# Fitting a helical minibinder to a PadR regulator

The starting design is a 91-residue minibinder that rests its second and third helices against the target, a transcription regulator PadR N-terminal domain-containing protein from a Bacillota bacterium.

Target sequence: MPLINIWGEIILKLKNKLLEDVLEGLIMIILEENDMAGYEILNTIERKTEEIFKSKDISIFPFLYKLENKKYIENYWLEKDIPYKYYKITPKGRETLVEIKKDLYLFNNGLSNFLDSNIR

Starting binder: SLERRVEETYREVEEAVREVVRLLREVPPNGRSREARELARRFVEEARETLARIRRANPRSPAAQRRAIRLLKDAFMQLMYAISELRKLLR

Modelled complex:
Amino acid sequence: MPLINIWGEIILKLKNKLLEDVLEGLIMIILEENDMAGYEILNTIERKTEEIFKSKDISIFPFLYKLENKKYIENYWLEKDIPYKYYKITPKGRETLVEIKKDLYLFNNGLSNFLDSNIR
Amino acid sequence: SLERRVEETYREVEEAVREVVRLLREVPPNGRSREARELARRFVEEARETLARIRRANPRSPAAQRRAIRLLKDAFMQLMYAISELRKLLR
């Protein structure tokens, strides 16, 4: 059996899973700064990651759904002149974000060190 | 016009809601489909809330109309994701 097919499938699955976990963390970081509408969140992530996460290729809403189910974020309506639907981080989300930031930092540093080590 | 675009986008969300509801009736209610069905029902509920709020607000100014279009497009994207997930379970 060709090893490329097996490894290719494993790499794609890990790549997709990694992107999902990272994106959930980025959403929470952005909402820690400001409450935002769903489209604003994705646009902000696209801009700050220099388009690693592109709004044309990613729906933000399944990730918002997952974070809501975990009780890390919630939505609310702003009822001024026009209705706005905003997302905010919850107290539970803020507590969890402390560990998520630590994990993202450690992952980023570890990956950079590994790649810079010139391992064959 | 922006008023025409609000109405067109509103109707697109209504059509997407109907398609999700139709797919929910077709997908077997088993353990494999449970997560997708729960997500789809949540997005339908949220879309219906969005539709109701836009209709009540009846946006008249260009700024209100642009905001309404964005909110409707967000609901549409949620529903399209739900449709895609439910259709995978029927293949």
């Amino acid at each position: 059996m060709p090893l490329i097919n097996i490894w290719g499938e494993i790499i794609l699955k890990l790549k997709n899973k990694l992107l999902e976990d990272v994106l959930e963390g980025l959403i929470m970081i952005i909402l820690e700064e400001n409450d935002m509408a769903g489209y604003e969140i994705l646009n902000t992530i696209e801009r700050k990651t220099e388009e690693i996460f592109k709004s044309k290729d990613i729906s933000i809403f399944p990730f918002l759904y997952k974070l809501e189910n975990k009780k890390y974020i919630e939505n609310y309506w702003l009822e001024k002149d026009i209705p706005y639907k905003y997302y905010k981080i919850t107290p539970k989300g803020r507590e969890t974000l402390v560990e998520i930031k630590k994990d993202l930092y450690l992952f980023n540093n570890g990956l950079s060190n590994f790649l810079d080590s010139n391992i064959r | 016009s922006l008023e025409r675009r609000v109405e067109e986008t509103y109707r697109e969300v209504e059509e997407a809601v109907r398609e999700v509801v139709r797919l929910l009736r077709e997908v077997p209610p088993n353990g494999r489909s449970r997560e997708a069905r729960e997500l789809a029902r949540r997005f339908v509920e949220e879309a219906r809330e969005t539709l109701a709020r836009i209709r009540r607000a009846n946006p008249r100014s260009p700024a209100a109309q642009r905001r309404a279009i964005r909110l409707l497009k967000d609901a549409f994207m949620q529903l399209m994701y739900a449709i895609s997930e439910l259709r995978k379970l029927l293949r």

Binder helix 2 runs from the target's helical Tyr65 to Trp77 and Glu79 on a strand. Helix 3 reaches from the target's Ile82 and Tyr84 past Tyr39 to Phe61 and Pro62. Every structure and binding effect here is computed, not measured. Each design makes one replacement in the running best, which at first is the starting binder.

## Along helix 3

What does R67D do, given that binder Arg67 lies against the target's Ile82 and Tyr84? It brings a predicted gain and becomes the running best. Asp67 keeps both neighbours and adds a hydrogen bond to Tyr84, which probably accounts for the benefit.

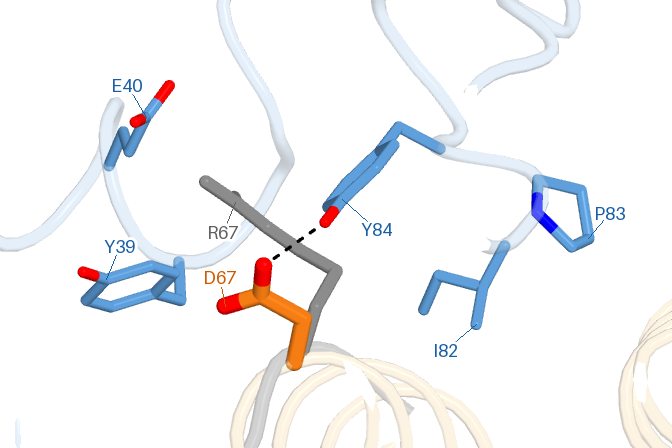
R67D near target Ile82 and Tyr84, with the old side chain in gray, the new one in orange and target residues in blue. Throughout, dashed lines are the polar contacts of just the one model drawn; some don't hold up in repeat predictions, and the text doesn't count them.

Binder Met77 leans on the target's Phe61, so how does the much smaller side chain of M77S fare? This is a predicted gain, and it is carried forward. Ser77 still touches Phe61. The contacts do not explain the difference, though a small residue may let the ring settle more comfortably.

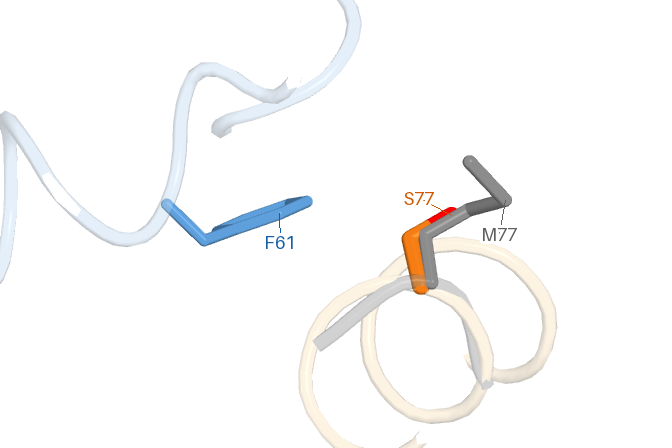
M77S beside target Phe61.

Binder Ala68 only grazes the target's Ile82; what happens when A68D puts a charge there? A large predicted loss follows, and alanine stays. The binder can no longer be placed reliably, perhaps because a carboxylate beside a hydrocarbon side chain gives up water without finding a polar partner.

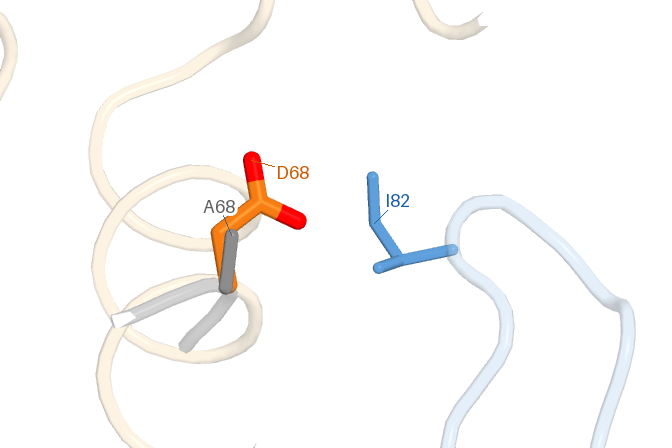
A68D next to target Ile82.

## The ends of helix 2

How does E35L affect a position where binder Glu35 just brushes the target's Tyr65? The design suffers a large predicted loss and is dropped. No dependable model of the complex emerges, and so faint an original contact offers little explanation.

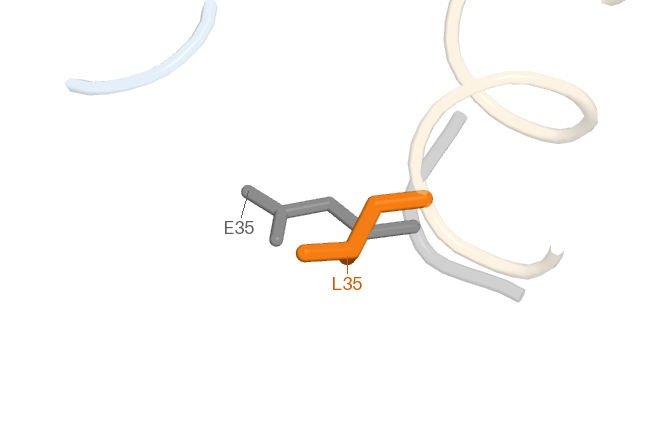
E35L, with no target residue near enough to be drawn.

Binder Arg53 rests on the target's Trp77 and Pro83 and forms a salt bridge with Glu79. What comes of R53P? The predicted loss is large, with no trustworthy binding arrangement, so arginine remains. Proline cannot make the salt bridge and lacks the backbone NH that a helix uses for hydrogen bonding, so it may damage both contact and fold.

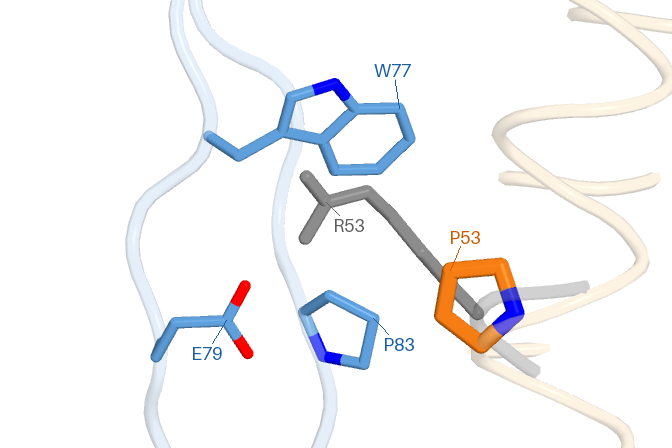
R53P laid onto the earlier design's pose, with target Trp77, Glu79 and Pro83.

## Around the target's Lys85 and Phe61

Binder Leu71 makes a hydrophobic contact with the target's Trp77. What if L71Q makes this position polar? The result is a predicted gain and a new running best. Gln71 leaves Trp77, lies against Tyr84 and hydrogen-bonds to the backbone of target Lys85. Elsewhere, binder Asp74 gains contact with target Gly38 and a hydrogen bond to its backbone, while binder Pro59 parts from target Ile82. Backbone groups are less mobile than side chains, so these bonds plausibly seat helix 3 more precisely.

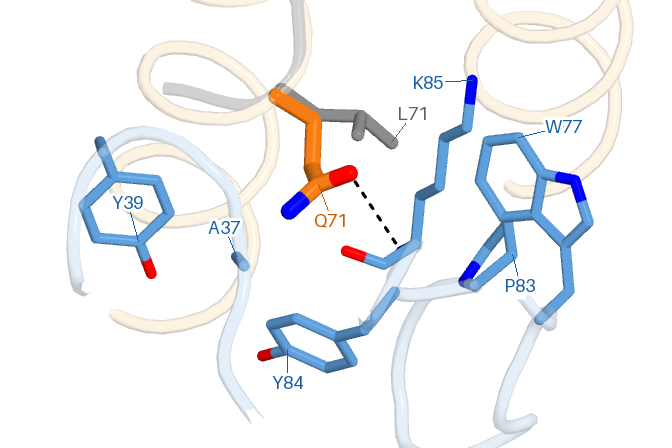
L71Q among target Trp77, Tyr84 and Lys85.

What follows when Q78A trims binder Gln78, which sits against the target's Phe61? It causes a large predicted loss and is not kept. Ala78 still touches Phe61, but the interface shifts. Binder Arg42 loses its hydrogen bond to target Asn69, and binder Phe43 trades target Tyr65 for Pro62. Binder Pro59 and Arg70 pick up target Ile82 and Tyr84 respectively, and binder Glu46 moves away from target Glu68, apparently without compensating. Glutamine may help set how both helices lie.

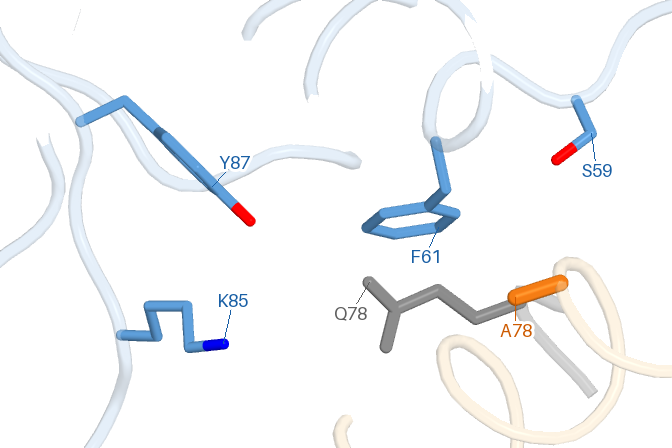
Q78A with target Ser59, Phe61, Lys85 and Tyr87.

Binder Glu46 forms a salt bridge with the target's Lys85 but also sits near its negatively charged Glu68. Which way does the charge reversal E46R tip the balance? Toward a large predicted loss, leaving the running best unchanged. The docking becomes uncertain, suggesting that attraction to Lys85 matters more than repulsion from Glu68.

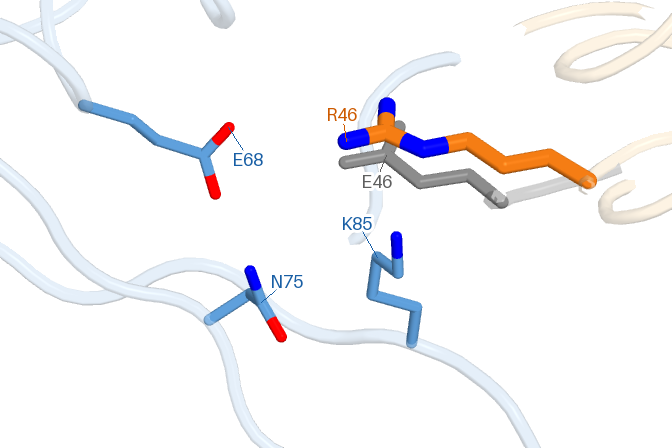
E46R near target Glu68, Asn75 and Lys85.

And Q78F, which offers the target's Phe61 an aromatic neighbour in place of binder Gln78? This design is set aside with a large predicted loss and no reliable placement. Since alanine and phenylalanine both do poorly, the site seems to suit glutamine's intermediate bulk, its polar tip, or both.

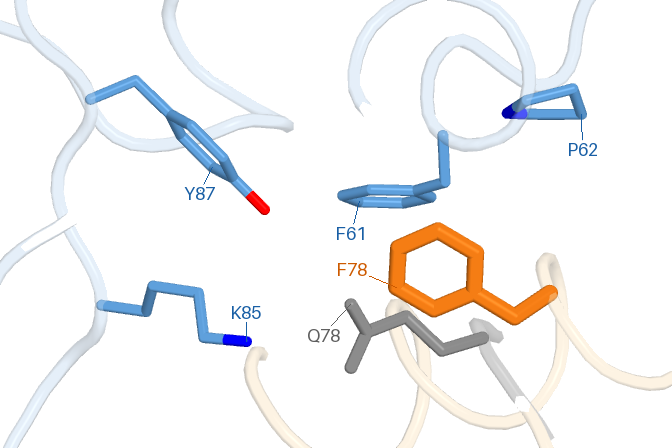
Q78F with target Phe61, Pro62, Lys85 and Tyr87.

## Beside the target's Gly38 and Tyr39

Binder Arg70 lies along the target's Tyr39. How does R70Y, putting a ring beside a ring, compare? It gives a large predicted loss, and arginine is retained. The model finds no convincing fit; perhaps a flexible, charged chain follows Tyr39 in a way that a rigid ring cannot.

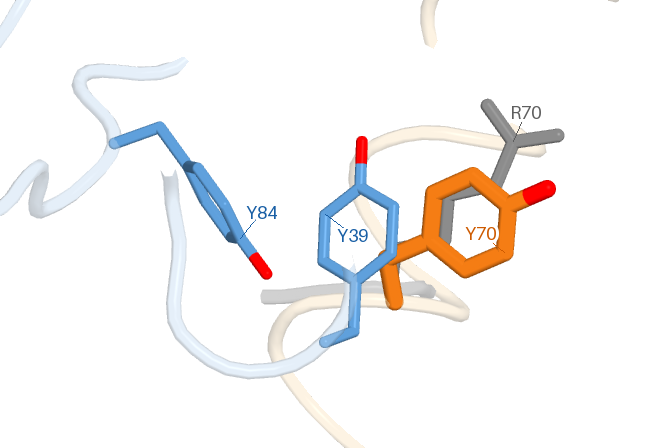
R70Y beside target Tyr39 and Tyr84.

Binder Asp74 hydrogen-bonds to the backbone of the target's Gly38 and Tyr39, touching both as well as Phe61. What does the extra methylene of D74E change? Enough for a large predicted loss, so aspartate stays. The complex is left poorly defined, probably because the longer chain carries the carboxylate past its backbone partners. Keeping a charge does not guarantee keeping its geometry.

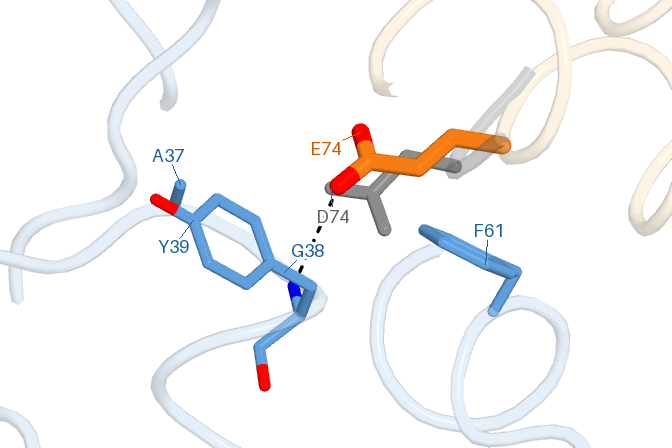
D74E with target Ala37, Gly38, Tyr39 and Phe61.

## The target's Phe61, Tyr65 and Trp77 rings

What is the effect of F43R, where binder Phe43 nestles against the target's Phe61 and Tyr65? A large predicted loss rules it out, and no clear binding mode remains. The likely cause is that aromatic packing gives way to a charge that is costly to shield from water.

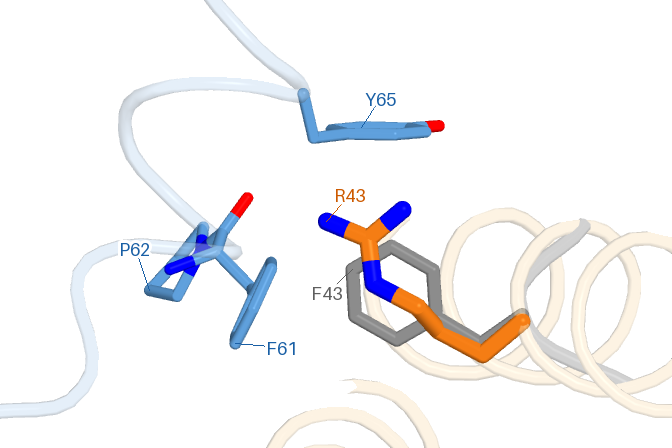
F43R laid onto the earlier design's pose, with target Phe61, Pro62 and Tyr65.

Binder Glu49 both touches and hydrogen-bonds to the target's Trp77. How does the helix-favoring replacement E49A turn out? As a large predicted loss, and it is discarded. The binder's position becomes doubtful. Alanine has neither the reach nor the hydrogen-bond acceptor of glutamate, which presumably outweighs any benefit to the helix.

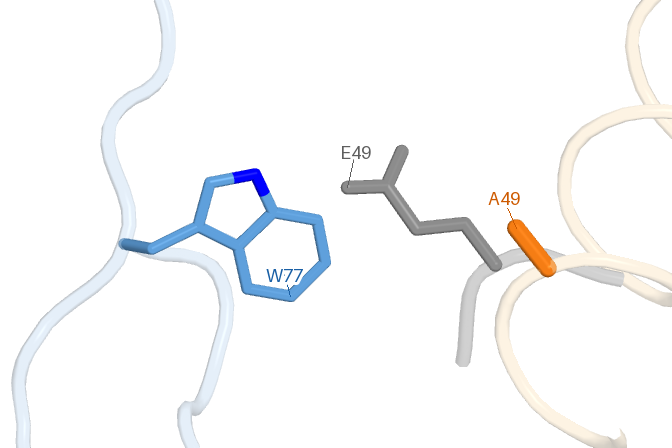
E49A next to target Trp77.

What happens if S77I makes binder Ser77, adjoining the target's Phe61, hydrophobic again? The design shows a large predicted loss with no credible docking, and serine is kept. Serine has now outperformed both methionine and isoleucine, which suggests limited room, especially for a side chain that branches near the backbone.

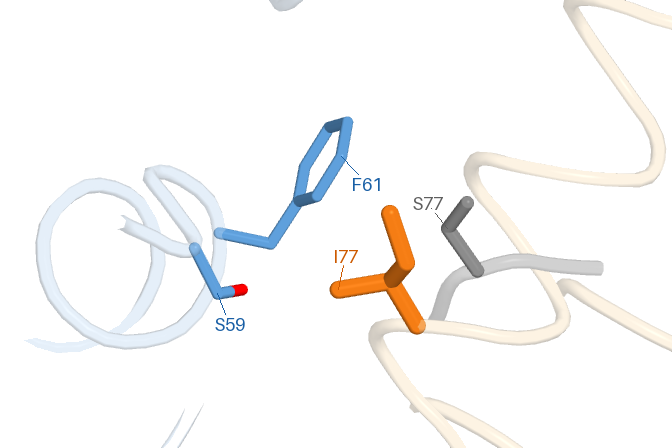
S77I near target Ser59 and Phe61.

## From the target's Asp81 to Lys85

Binder Ala68 makes only glancing contact with the target's Ile82. Does A68E, with its longer reach, behave differently from aspartate? It too produces a large predicted loss and an unresolved complex, so alanine remains. Added bulk or negative charge could be responsible; these designs do not separate the two.

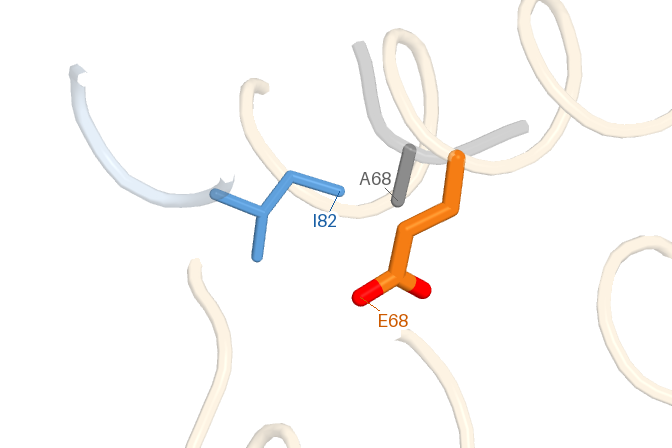
A68E beside target Ile82.

What about E46K, at the binder glutamate that pairs with the target's Lys85 close to Glu68? The predicted loss is large, and Glu46 stays. As with arginine, no firm placement is found, consistent with a positive charge replacing the salt bridge with repulsion from Lys85.

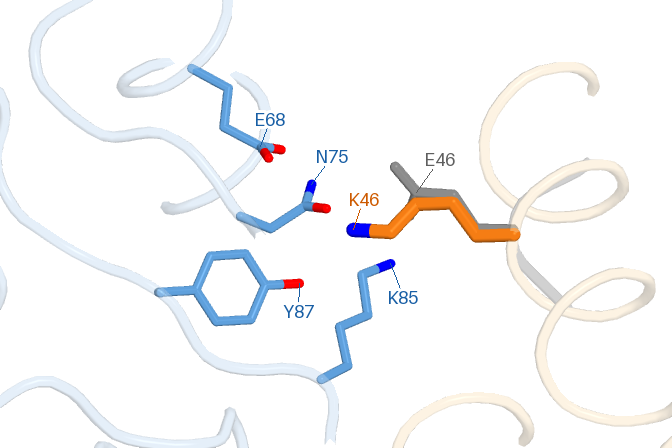
E46K laid onto the earlier design's pose, with target Glu68, Asn75, Lys85 and Tyr87.

Binder Asp67 touches the target's Ile82 and hydrogen-bonds to Tyr84. What does restoring arginine with D67R do, now that binder Ser77 and Gln71 are present? The prediction is essentially unchanged, and the running best keeps aspartate. Arg67 contacts Ile82 and Tyr84 but exchanges the hydrogen bond for a salt bridge with target Asp81. Binder Leu39 gains a backbone hydrogen bond to target Tyr65, while binder Asp74 loses its bond to target Gly38. These trades appear to cancel, so a replacement's value can depend on the rest of the design.

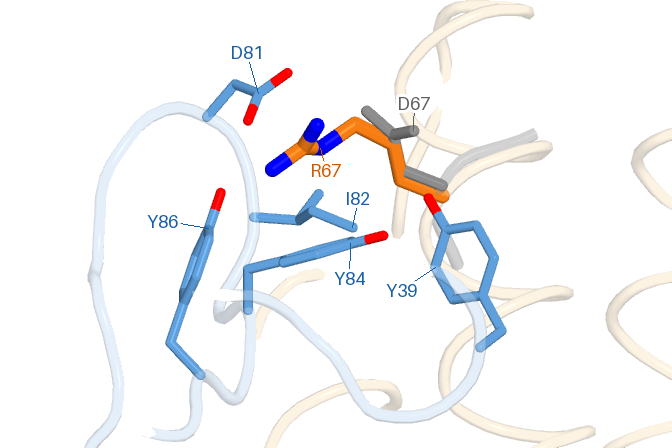
D67R with target Asp81, Ile82 and Tyr84.

## The interface as a whole

The best design overall combines R67D, L71Q and M77S, giving a large predicted gain over the start and a confidently modelled interface.

Final binder: SLERRVEETYREVEEAVREVVRLLREVPPNGRSREARELARRFVEEARETLARIRRANPRSPAAQRDAIRQLKDAFSQLMYAISELRKLLR

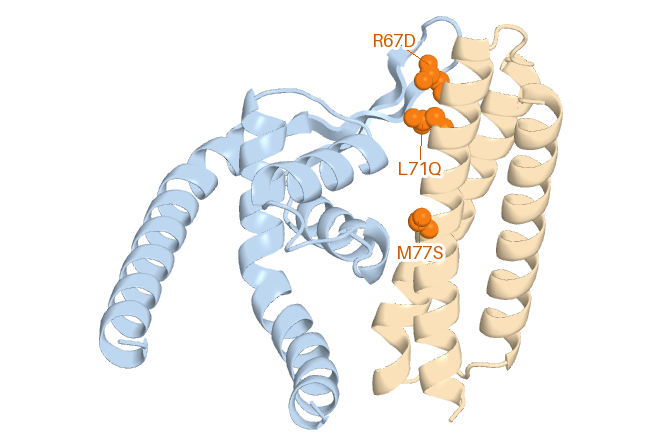
The final complex, with the target in pale blue, the binder in pale orange and side chains that differ from the start as orange spheres.

On binder helix 2, the predictions favor aromatic Phe43 against the target's Phe61 and Tyr65, acidic Glu46 opposite Lys85, Glu49 hydrogen-bonded to Trp77, and Arg53 reaching Glu79. On helix 3, they favor polar side chains of suitable length: Gln71 for the backbone of target Lys85, and Asp74 for that of Gly38 and Tyr39. The target's Phe61 is best matched by small Ser77 and mid-sized Gln78, and its Tyr39 by flexible Arg70. Binder position 67 accepts either aspartate or arginine in the final setting.

The predictions argue against giving the binder a positive charge at 43 or 46, an acid at 68, proline at 53, leucine at 35, alanine at 49 or 78, or a longer acid at 74. They also discourage new rings at 70 or 78 and hydrophobic bulk at 77. Although this target surface is rich in aromatic residues, every predicted gain comes from a polar side chain on helix 3.